# A minibinder against a poxvirus Bcl-2 homolog

The starting design is a 63-residue minibinder that lays two helices against its target, the apoptosis regulator Bcl-2 homolog from Poxviridae.

Target sequence: MDTKLFRETKDVLLSYIKYKHCSLIDCNKVTELNISNNLLNDQIINKINECKYSKNIYNSIIEIINNFSEWNVCIIILHITDILSLYYLHTKNNINDLITLISAALMEKNYNWMINNNGWDGFINFLK

Starting design: SLTPEEREKLQAKGRRLAAEGKKRLQRSMDLQAGPESPPPKEAAENAAVFAEIEETYSRLYDQ

The predicted pose of the binder on its target:
């Protein structure tokens, strides 16, 4: 059970949406951590919002996260999830589909680094 | 399990599927602005695309 990182990522992102937008606290460790806004500026926020209209959201997310490395990629992925999920909150299926796409983008960029640094548990340690 | 060639091919497939997934997610959002859901055939096709995305990325990244 050592490397279910794609599935775990989907669970983490769903829990984060519940925390940020539904006032729910899930069992997931990430939902209680205060994620810094230091990486966000108007240019990054605008690029995230443009993903709503992108014909290839996967490439658009990749372009944003390529400006970051290591745990900062995970921070930006959580901000992307937060901002885009407001657009998709109307149905559970749309949220799950959005989470699947964002999780796929994180794997493409950061899988090797995360696997070598204890995955989401390593991220929690980074935030403490 | 995956050779480097198989992994590269599967990653390219994943990127194509993710692009299709976005188109289908946007269509689903557009229909929700009105009183109707996607036709049953379209809804099944959408679910199949996202199931294939999940399978592809699980093969790549879940050990």
């Amino acid at each position: 059970m050592d490397t279910k990182l794609f599935r775990e990522t989907k669970d983490v992102l769903l829990s984060y949406i519940k925390y940020k937008h539904c006032s729910l606290i899930d069992c997931n460790k990430v939902t209680e951590l205060n994620i810094s806004n230091n990486l966000l500026n108007d240019q990054i926020i605008n690029k995230i919002n443009e993903c709503k209209y992108s014909k290839n959201i996967y490439n658009s997310i990749i372009e944003i996260i390529n400006n970051f490395s290591e745990w900062n990629v995970c921070i930006i992925i959580l901000h992307i999830t937060d901002i885009l999920s407001l657009y998709y909150l109307h149905t559970k299926n749309n949220i799950n589909d959005l989470i699947t796409l964002i999780s796929a983008a994180l794997m493409e960029k950061n899988y090797n680094w995360m696997i070598n640094n204890n995955g989401w548990d390593g991220f929690i340690n980074f935030l403490k | 399990s995956l050779t480097p060639e198989e992994r590269e091919k599967l990653q390219a497939k994943g990127r194509r599927l993710a692009a299709e997934g976005k188109k289908r997610l946007q269509r689903s959002m557009d229909l929700q602005a009105g009183p109707e859901s996607p036709p049953p055939k379209e809804a099944a096709e959408n679910a199949a695309v996202f199931a294939e995305i999940e399978e592809t990325y699980s093969r790549l990244y879940d050990q």

The binder's first helix runs from Arg15, paired with target Glu108, through Leu25 and Met29 to Gln32. The second presents Phe50, Ile53, Glu54, Tyr57 and Tyr61, and a short tail meets the target's N-terminus.

All structures and the effects of all replacements are computed predictions, not measurements. Each variant is built on and compared with the template, the best design so far.

## The middle of the interface

Phe50His alters a ring resting on the target's Asp97, Thr100 and Leu101. The variant ranks far lower, and the binder cannot be placed reliably. Histidine is smaller and more polar, so it probably covers this partly nonpolar patch poorly.

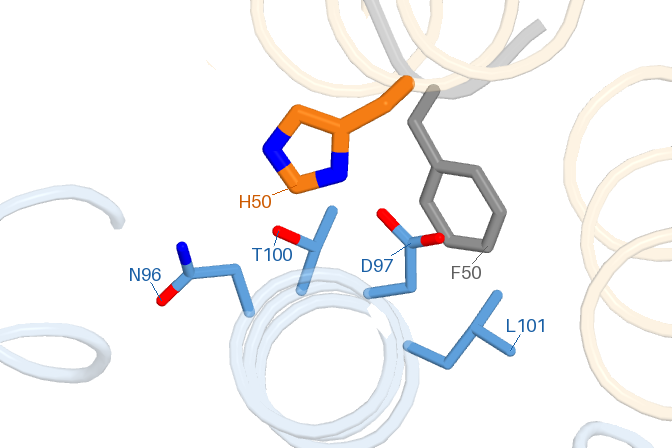
Phe50His beside target Asp97, Thr100 and Leu101, with the old side chain gray, the new one orange and target residues blue. These views use one predicted model apiece and draw its polar contacts as dashes; the discussion ignores those that don't recur across predictions.

Leu25Arg puts a charge where leucine touches the target's Tyr88, Asn94, Asp97 and Leu98. It ranks lower. Arginine forms a salt bridge with Asp97 and a hydrogen bond to target Asn93, but the binder shifts, and its Ser28 and Gln32 lose their hydrogen bonds to Asn94. The new pairings apparently do not repay that disturbance.

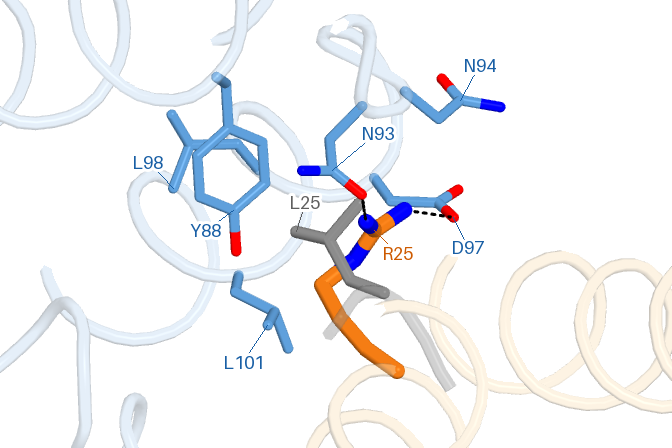
Leu25Arg among target Tyr88, Asn93, Asn94 and Asp97.

Gln32Asn + Glu54Asp shortens two side chains: Gln32 hydrogen-bonds to target Thr91 and Asn94, while Glu54 pairs with target Lys10 and hydrogen-bonds to Thr100. This variant ranks higher and becomes the template. Asn32 now bonds to target Asn93, and Asp54 keeps the salt bridge. Shorter side chains may be easier to hold in place, though neither replacement can be credited alone.

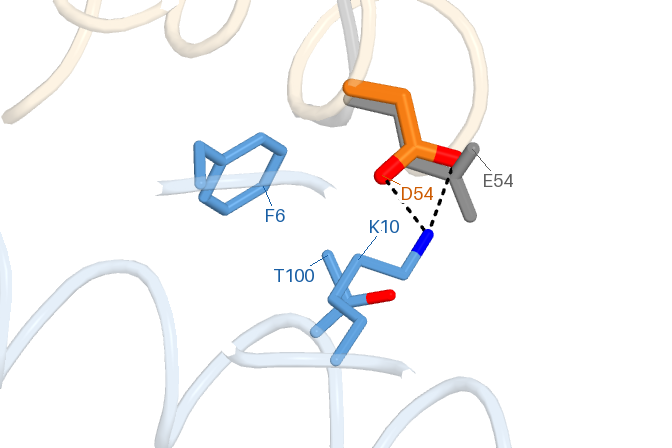
Glu54Asp with target Phe6, Lys10 and Thr100.

## The tail and the end of the second helix

Gln63Tyr changes the last residue, which lies against target Thr3 and bonds to it backbone to backbone. The result ranks far lower. Backbone bonding survives, but packing on Thr3 is lost, as is that of binder Arg15 on target Glu108. These modest changes hardly explain so large a drop.

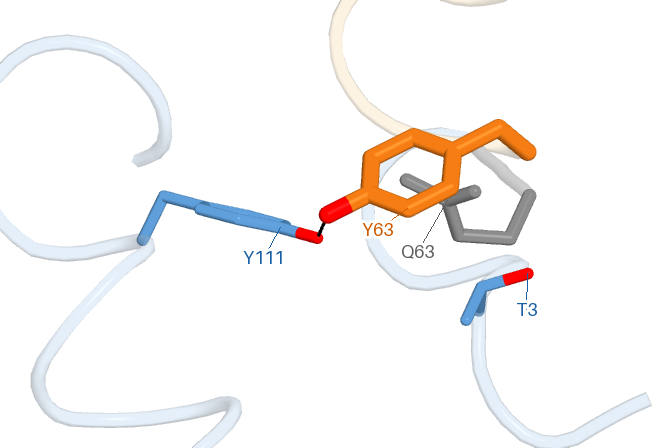
Gln63Tyr near target Thr3 and Tyr111.

Tyr61Asn exchanges the ring lying on the target's Met107 and Tyr111 for a small amide. It ranks far below the template, with no dependable placement. Asparagine is probably too short and polar to cover these hydrophobic side chains.

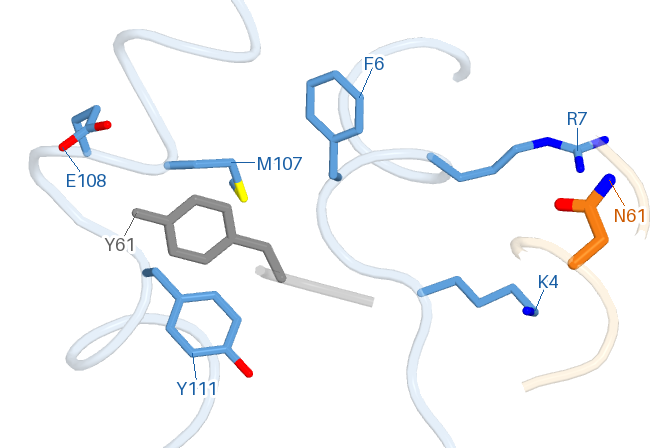
Tyr61Asn laid onto the template's pose, near target Met107 and Tyr111.

Tyr61Pro offers proline to the same Met107 and Tyr111 patch. This too ranks far lower and leaves the binding arrangement uncertain. Proline can disrupt a helix, but the loss of the aromatic ring is the simplest explanation for both variants.

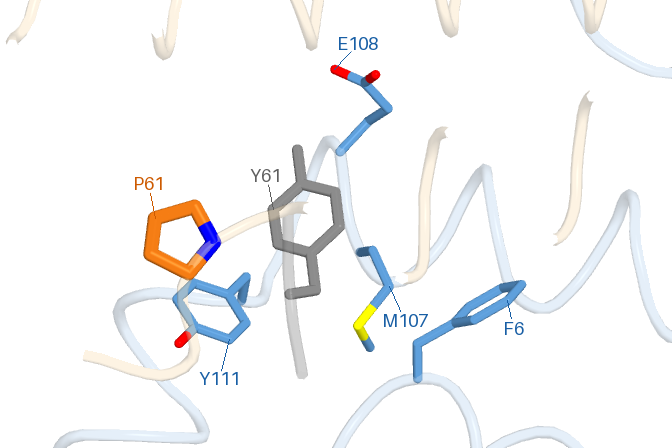
Tyr61Pro laid onto the template's pose, near target Phe6, Met107 and Tyr111.

## The edges and faces of both helices

Gln11Leu + Gln26Arg changes peripheral residues: Gln11 grazes target Glu108, and Gln26 brushes target Lys52, Tyr53 and Ser54. Together they rank far lower. Leu11 finds no lasting partner and Arg26 only skims Ser54, so the contacts reveal neither the cause nor which replacement is responsible.

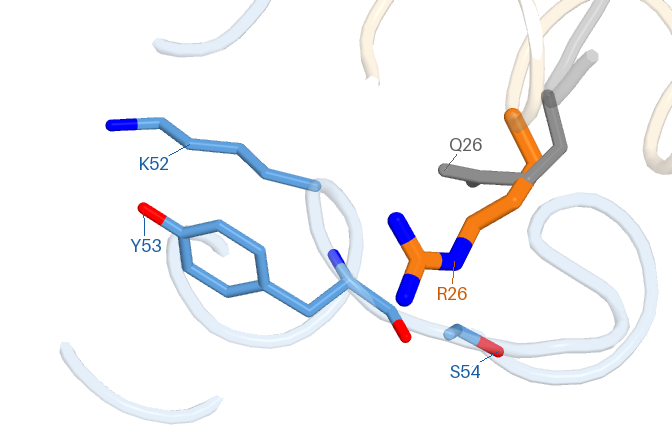
Gln26Arg beside target Lys52, Tyr53 and Ser54.

Tyr57Trp enlarges a ring that sits on the target's Phe6, Ala104 and Glu108 and hydrogen-bonds to that glutamate. The variant ranks much lower. Tryptophan reaches target Met107 and bonds to the Ala104 backbone, but leaves Glu108, which also loses its salt bridge with binder Arg15. The larger ring may disturb the arrangement around Glu108.

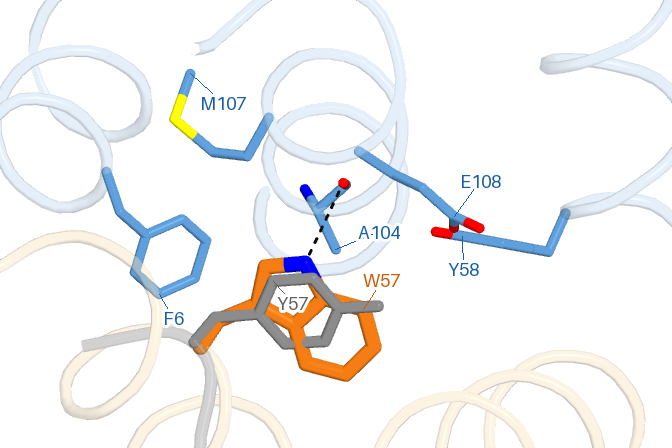
Tyr57Trp among target Phe6, Ala104, Met107 and Glu108.

Met29Phe places a ring where methionine meets the target's Tyr87, Tyr88 and Asn93. It ranks lower. Phenylalanine keeps both tyrosines and reaches target Lys52, but loses Asn93, including a hydrogen bond from the binder's backbone. A bulky, rigid group seems to fit less well beside this loop.

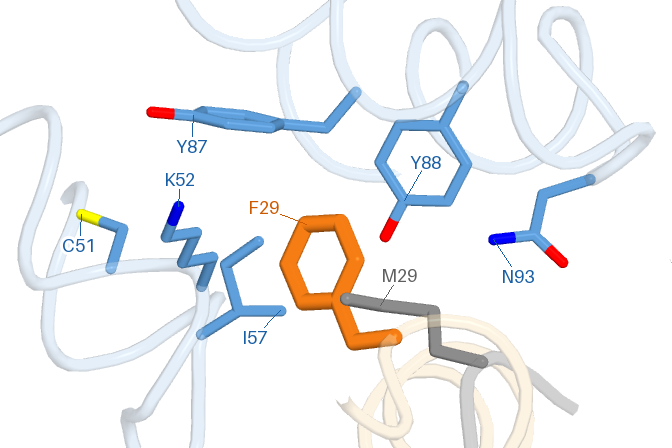
Met29Phe with target Lys52, Tyr87, Tyr88 and Asn93.

Asp54Gly + Tyr57Glu replaces both the partner of target Lys10 and the ring on target Phe6, Ala104 and Glu108. Ranking far lower, the pair yields no trustworthy pose. Glycine may loosen the helix, and glutamate may be repelled by Glu108, but their effects cannot be separated.

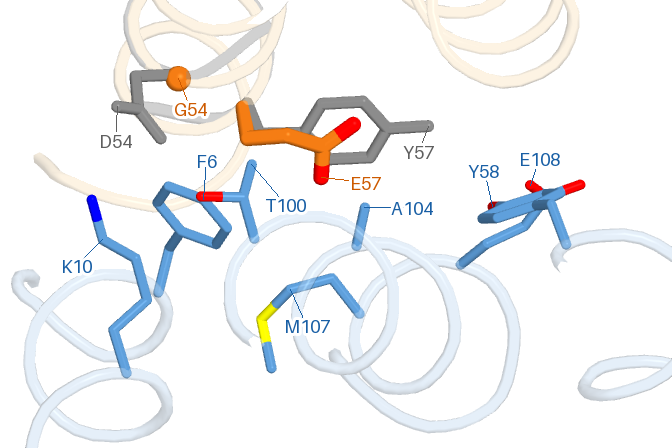
Asp54Gly + Tyr57Glu with target Phe6, Lys10, Ala104 and Glu108.

## The connecting loop

Pro35Gly alters a loop residue with no persistent target contact. The variant ranks higher and is carried forward as the template. Glycine makes no steady contact either, so the interface offers no direct explanation; a more flexible loop might let the helices settle better.

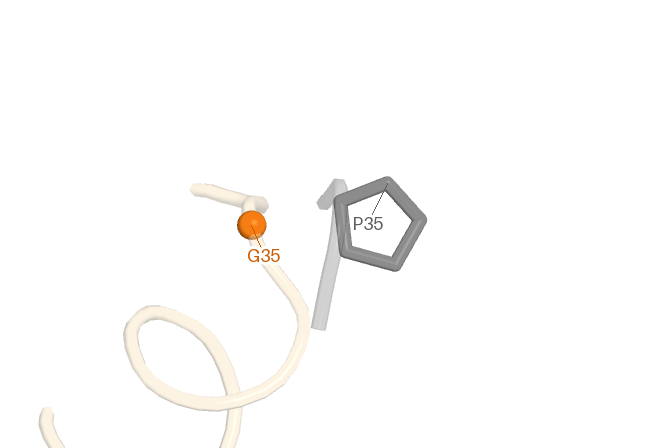
Pro35Gly, with no target residue close enough to be drawn.

## Along the first helix and across to the second

Gly21Ser adds a side chain where the binder just grazes target Leu101. It ranks far lower. Serine also scarcely meets Leu101, while binder Lys22 loses its packing on target Ile57 and Tyr58, and binder Leu25 on target Asp97. Even a small addition here may change how the helix sits.

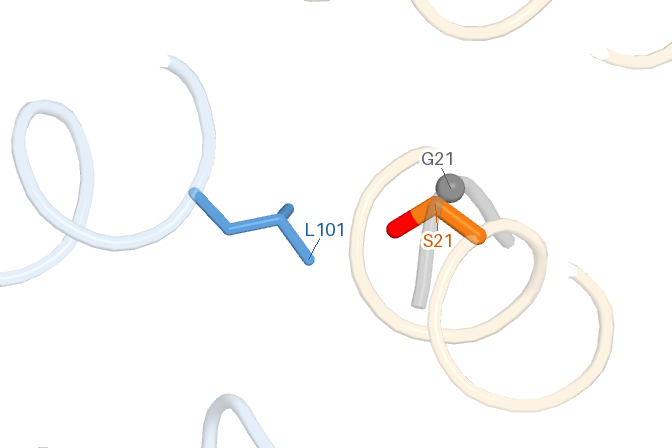
Gly21Ser opposite target Leu101.

Asn32Gln + Asp54Met changes an asparagine now resting on target Thr91 and the aspartate paired with target Lys10. The combination ranks much lower. Gln32 hydrogen-bonds to target Asn94, and Met54 lies against target Phe6 and Lys10. Losing the salt bridge is a plausible cause, although no variant isolates it.

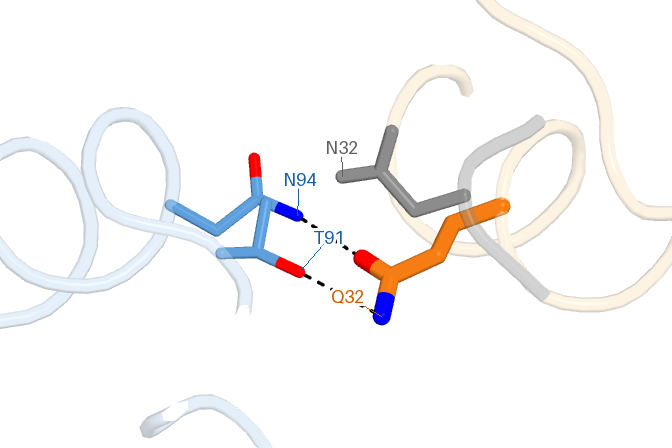
Asn32Gln with target Thr91 and Asn94.

Leu25Lys replaces a leucine that, in this template, touches the target's Asp97, Leu98 and Leu101. The variant ranks far lower and has no reliable position on the target. Burying a charged amine near those leucines is probably costly, even with Asp97 close by.

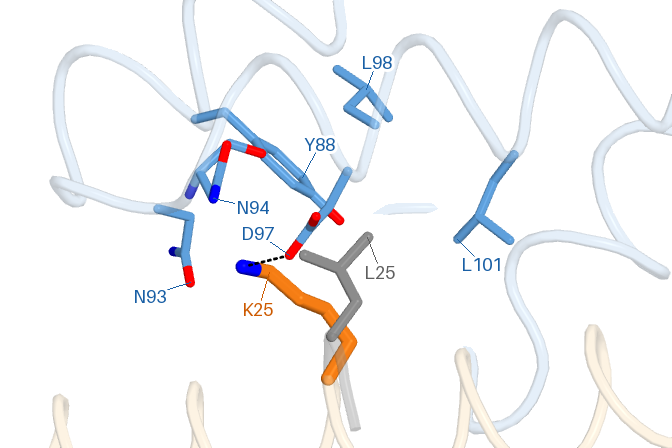
Leu25Lys with target Tyr88, Asp97, Leu98 and Leu101.

Leu25Gln brings a neutral amide to the same site. It ranks lower. Glutamine leans on target Tyr88 and hydrogen-bonds to it, but gives up leucine's contacts. Taken with arginine and lysine, this suggests that the site prefers a nonpolar side chain.

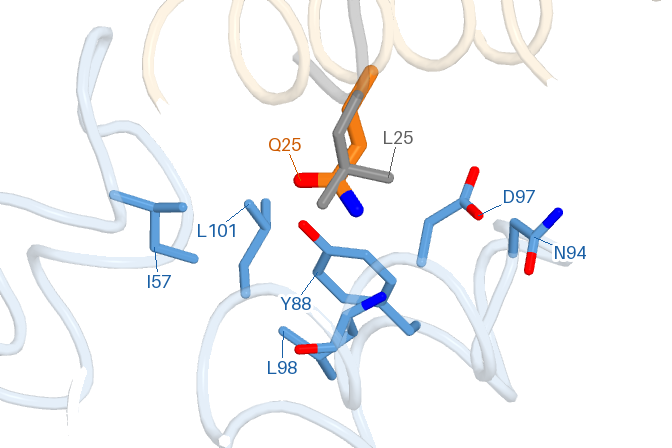
Leu25Gln among target Tyr88, Asp97, Leu98 and Leu101.

Lys22Ala trims a residue that hydrogen-bonds to target Asn56 and lies along Asn56, Ile57 and Tyr58. Ranking higher, it becomes the new template. Alanine touches only Asn56, while binder Tyr57 gains a hydrogen bond to target Tyr58. Alanine favors helices and removes a flexible, charged group, which may outweigh the lost contacts.

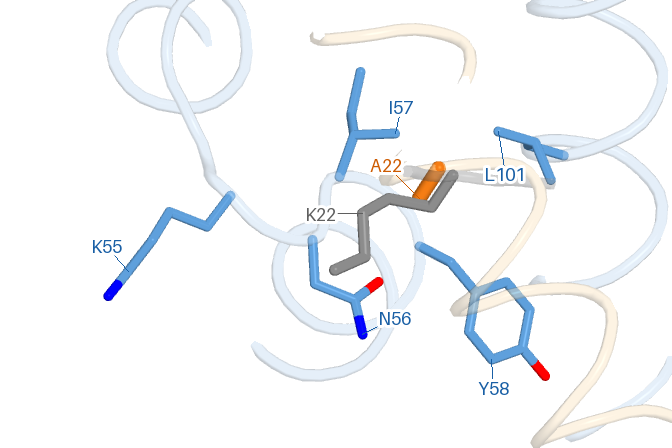
Lys22Ala beside target Lys55, Asn56, Ile57 and Tyr58.

Met29Val shortens the side chain on the target's Tyr87, Tyr88 and Asn93. The ranking is essentially unchanged, so methionine stays. Valine loses Tyr87 but, unlike phenylalanine, keeps Asn93, and binder Gln26 gains contact with target Tyr53 and Ser54. These changes may roughly balance.

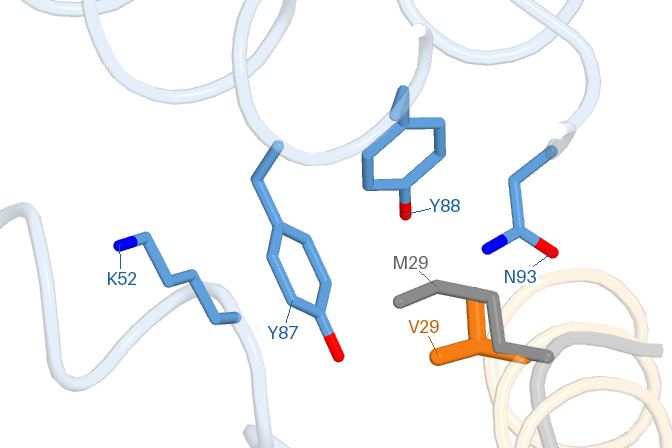
Met29Val with target Tyr87, Tyr88 and Asn93.

Ala19Leu enlarges a residue that only brushes target Asn56. It ranks about level with the template and is not kept. Leucine reaches target Tyr58 and bonds through its backbone to Asn56, but binder Tyr57 loses its hydrogen bond to Tyr58, perhaps cancelling the gain.

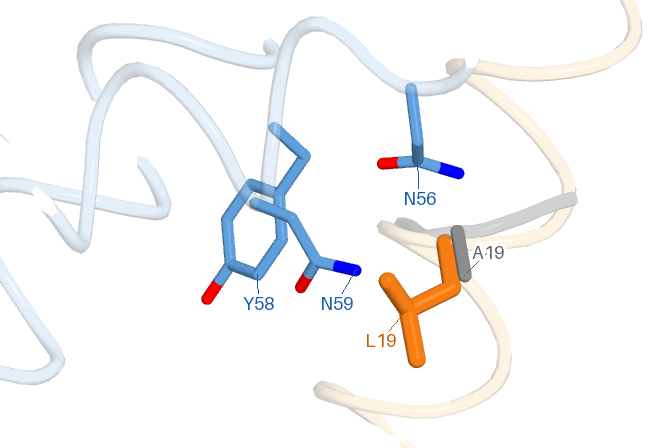
Ala19Leu near target Asn56, Tyr58 and Asn59.

Ala19Lys puts a charge at that same spot beside Asn56. Again the ranking hardly moves, and alanine remains. Lysine makes much the same trade as leucine and also touches target Asn59. Tolerance of such different side chains suggests a partly exposed position.

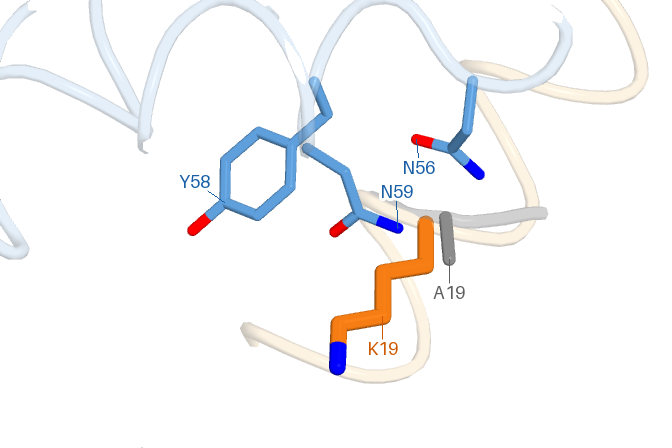
Ala19Lys near target Asn56, Tyr58 and Asn59.

## The interface as a whole

The best design carries Lys22Ala + Gln32Asn + Pro35Gly + Glu54Asp. It ranks far higher than the start, and its interface is predicted with confidence.

Final design: SLTPEEREKLQAKGRRLAAEGAKRLQRSMDLNAGGESPPPKEAAENAAVFAEIDETYSRLYDQ

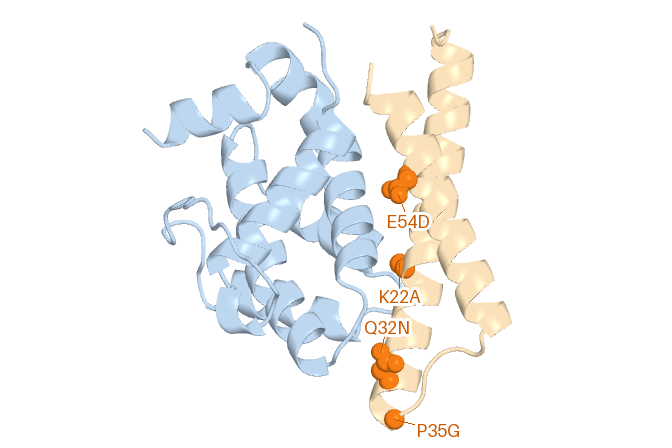
The final complex, with the target pale blue, the binder pale orange and side chains that differ from the start as orange spheres.

The predictions favor a binder with a hydrophobic face: Phe50 on target Thr100 and Leu101, Tyr57 on target Phe6 and Ala104, Tyr61 on target Met107 and Tyr111, and Leu25 beside target Tyr88 and Asp97. Polar contacts frame this face. Binder Arg15 and Asp54 pair with target Glu108 and Lys10, Asn32 bonds to the target's Lys92–Asn93 loop, and Asp62 and Gln63 hold its N-terminal backbone, although Arg15 and Asp62 are never varied.

Elsewhere on the binder, the predictions favor glycine at 21 and 35 and alanine at 22, accept methionine or valine at 29, and leave some freedom at 19. They argue against polar replacements at 25 and 50, bulkier rings at 29 and 57, removal of the ring at 61, and tyrosine at 63.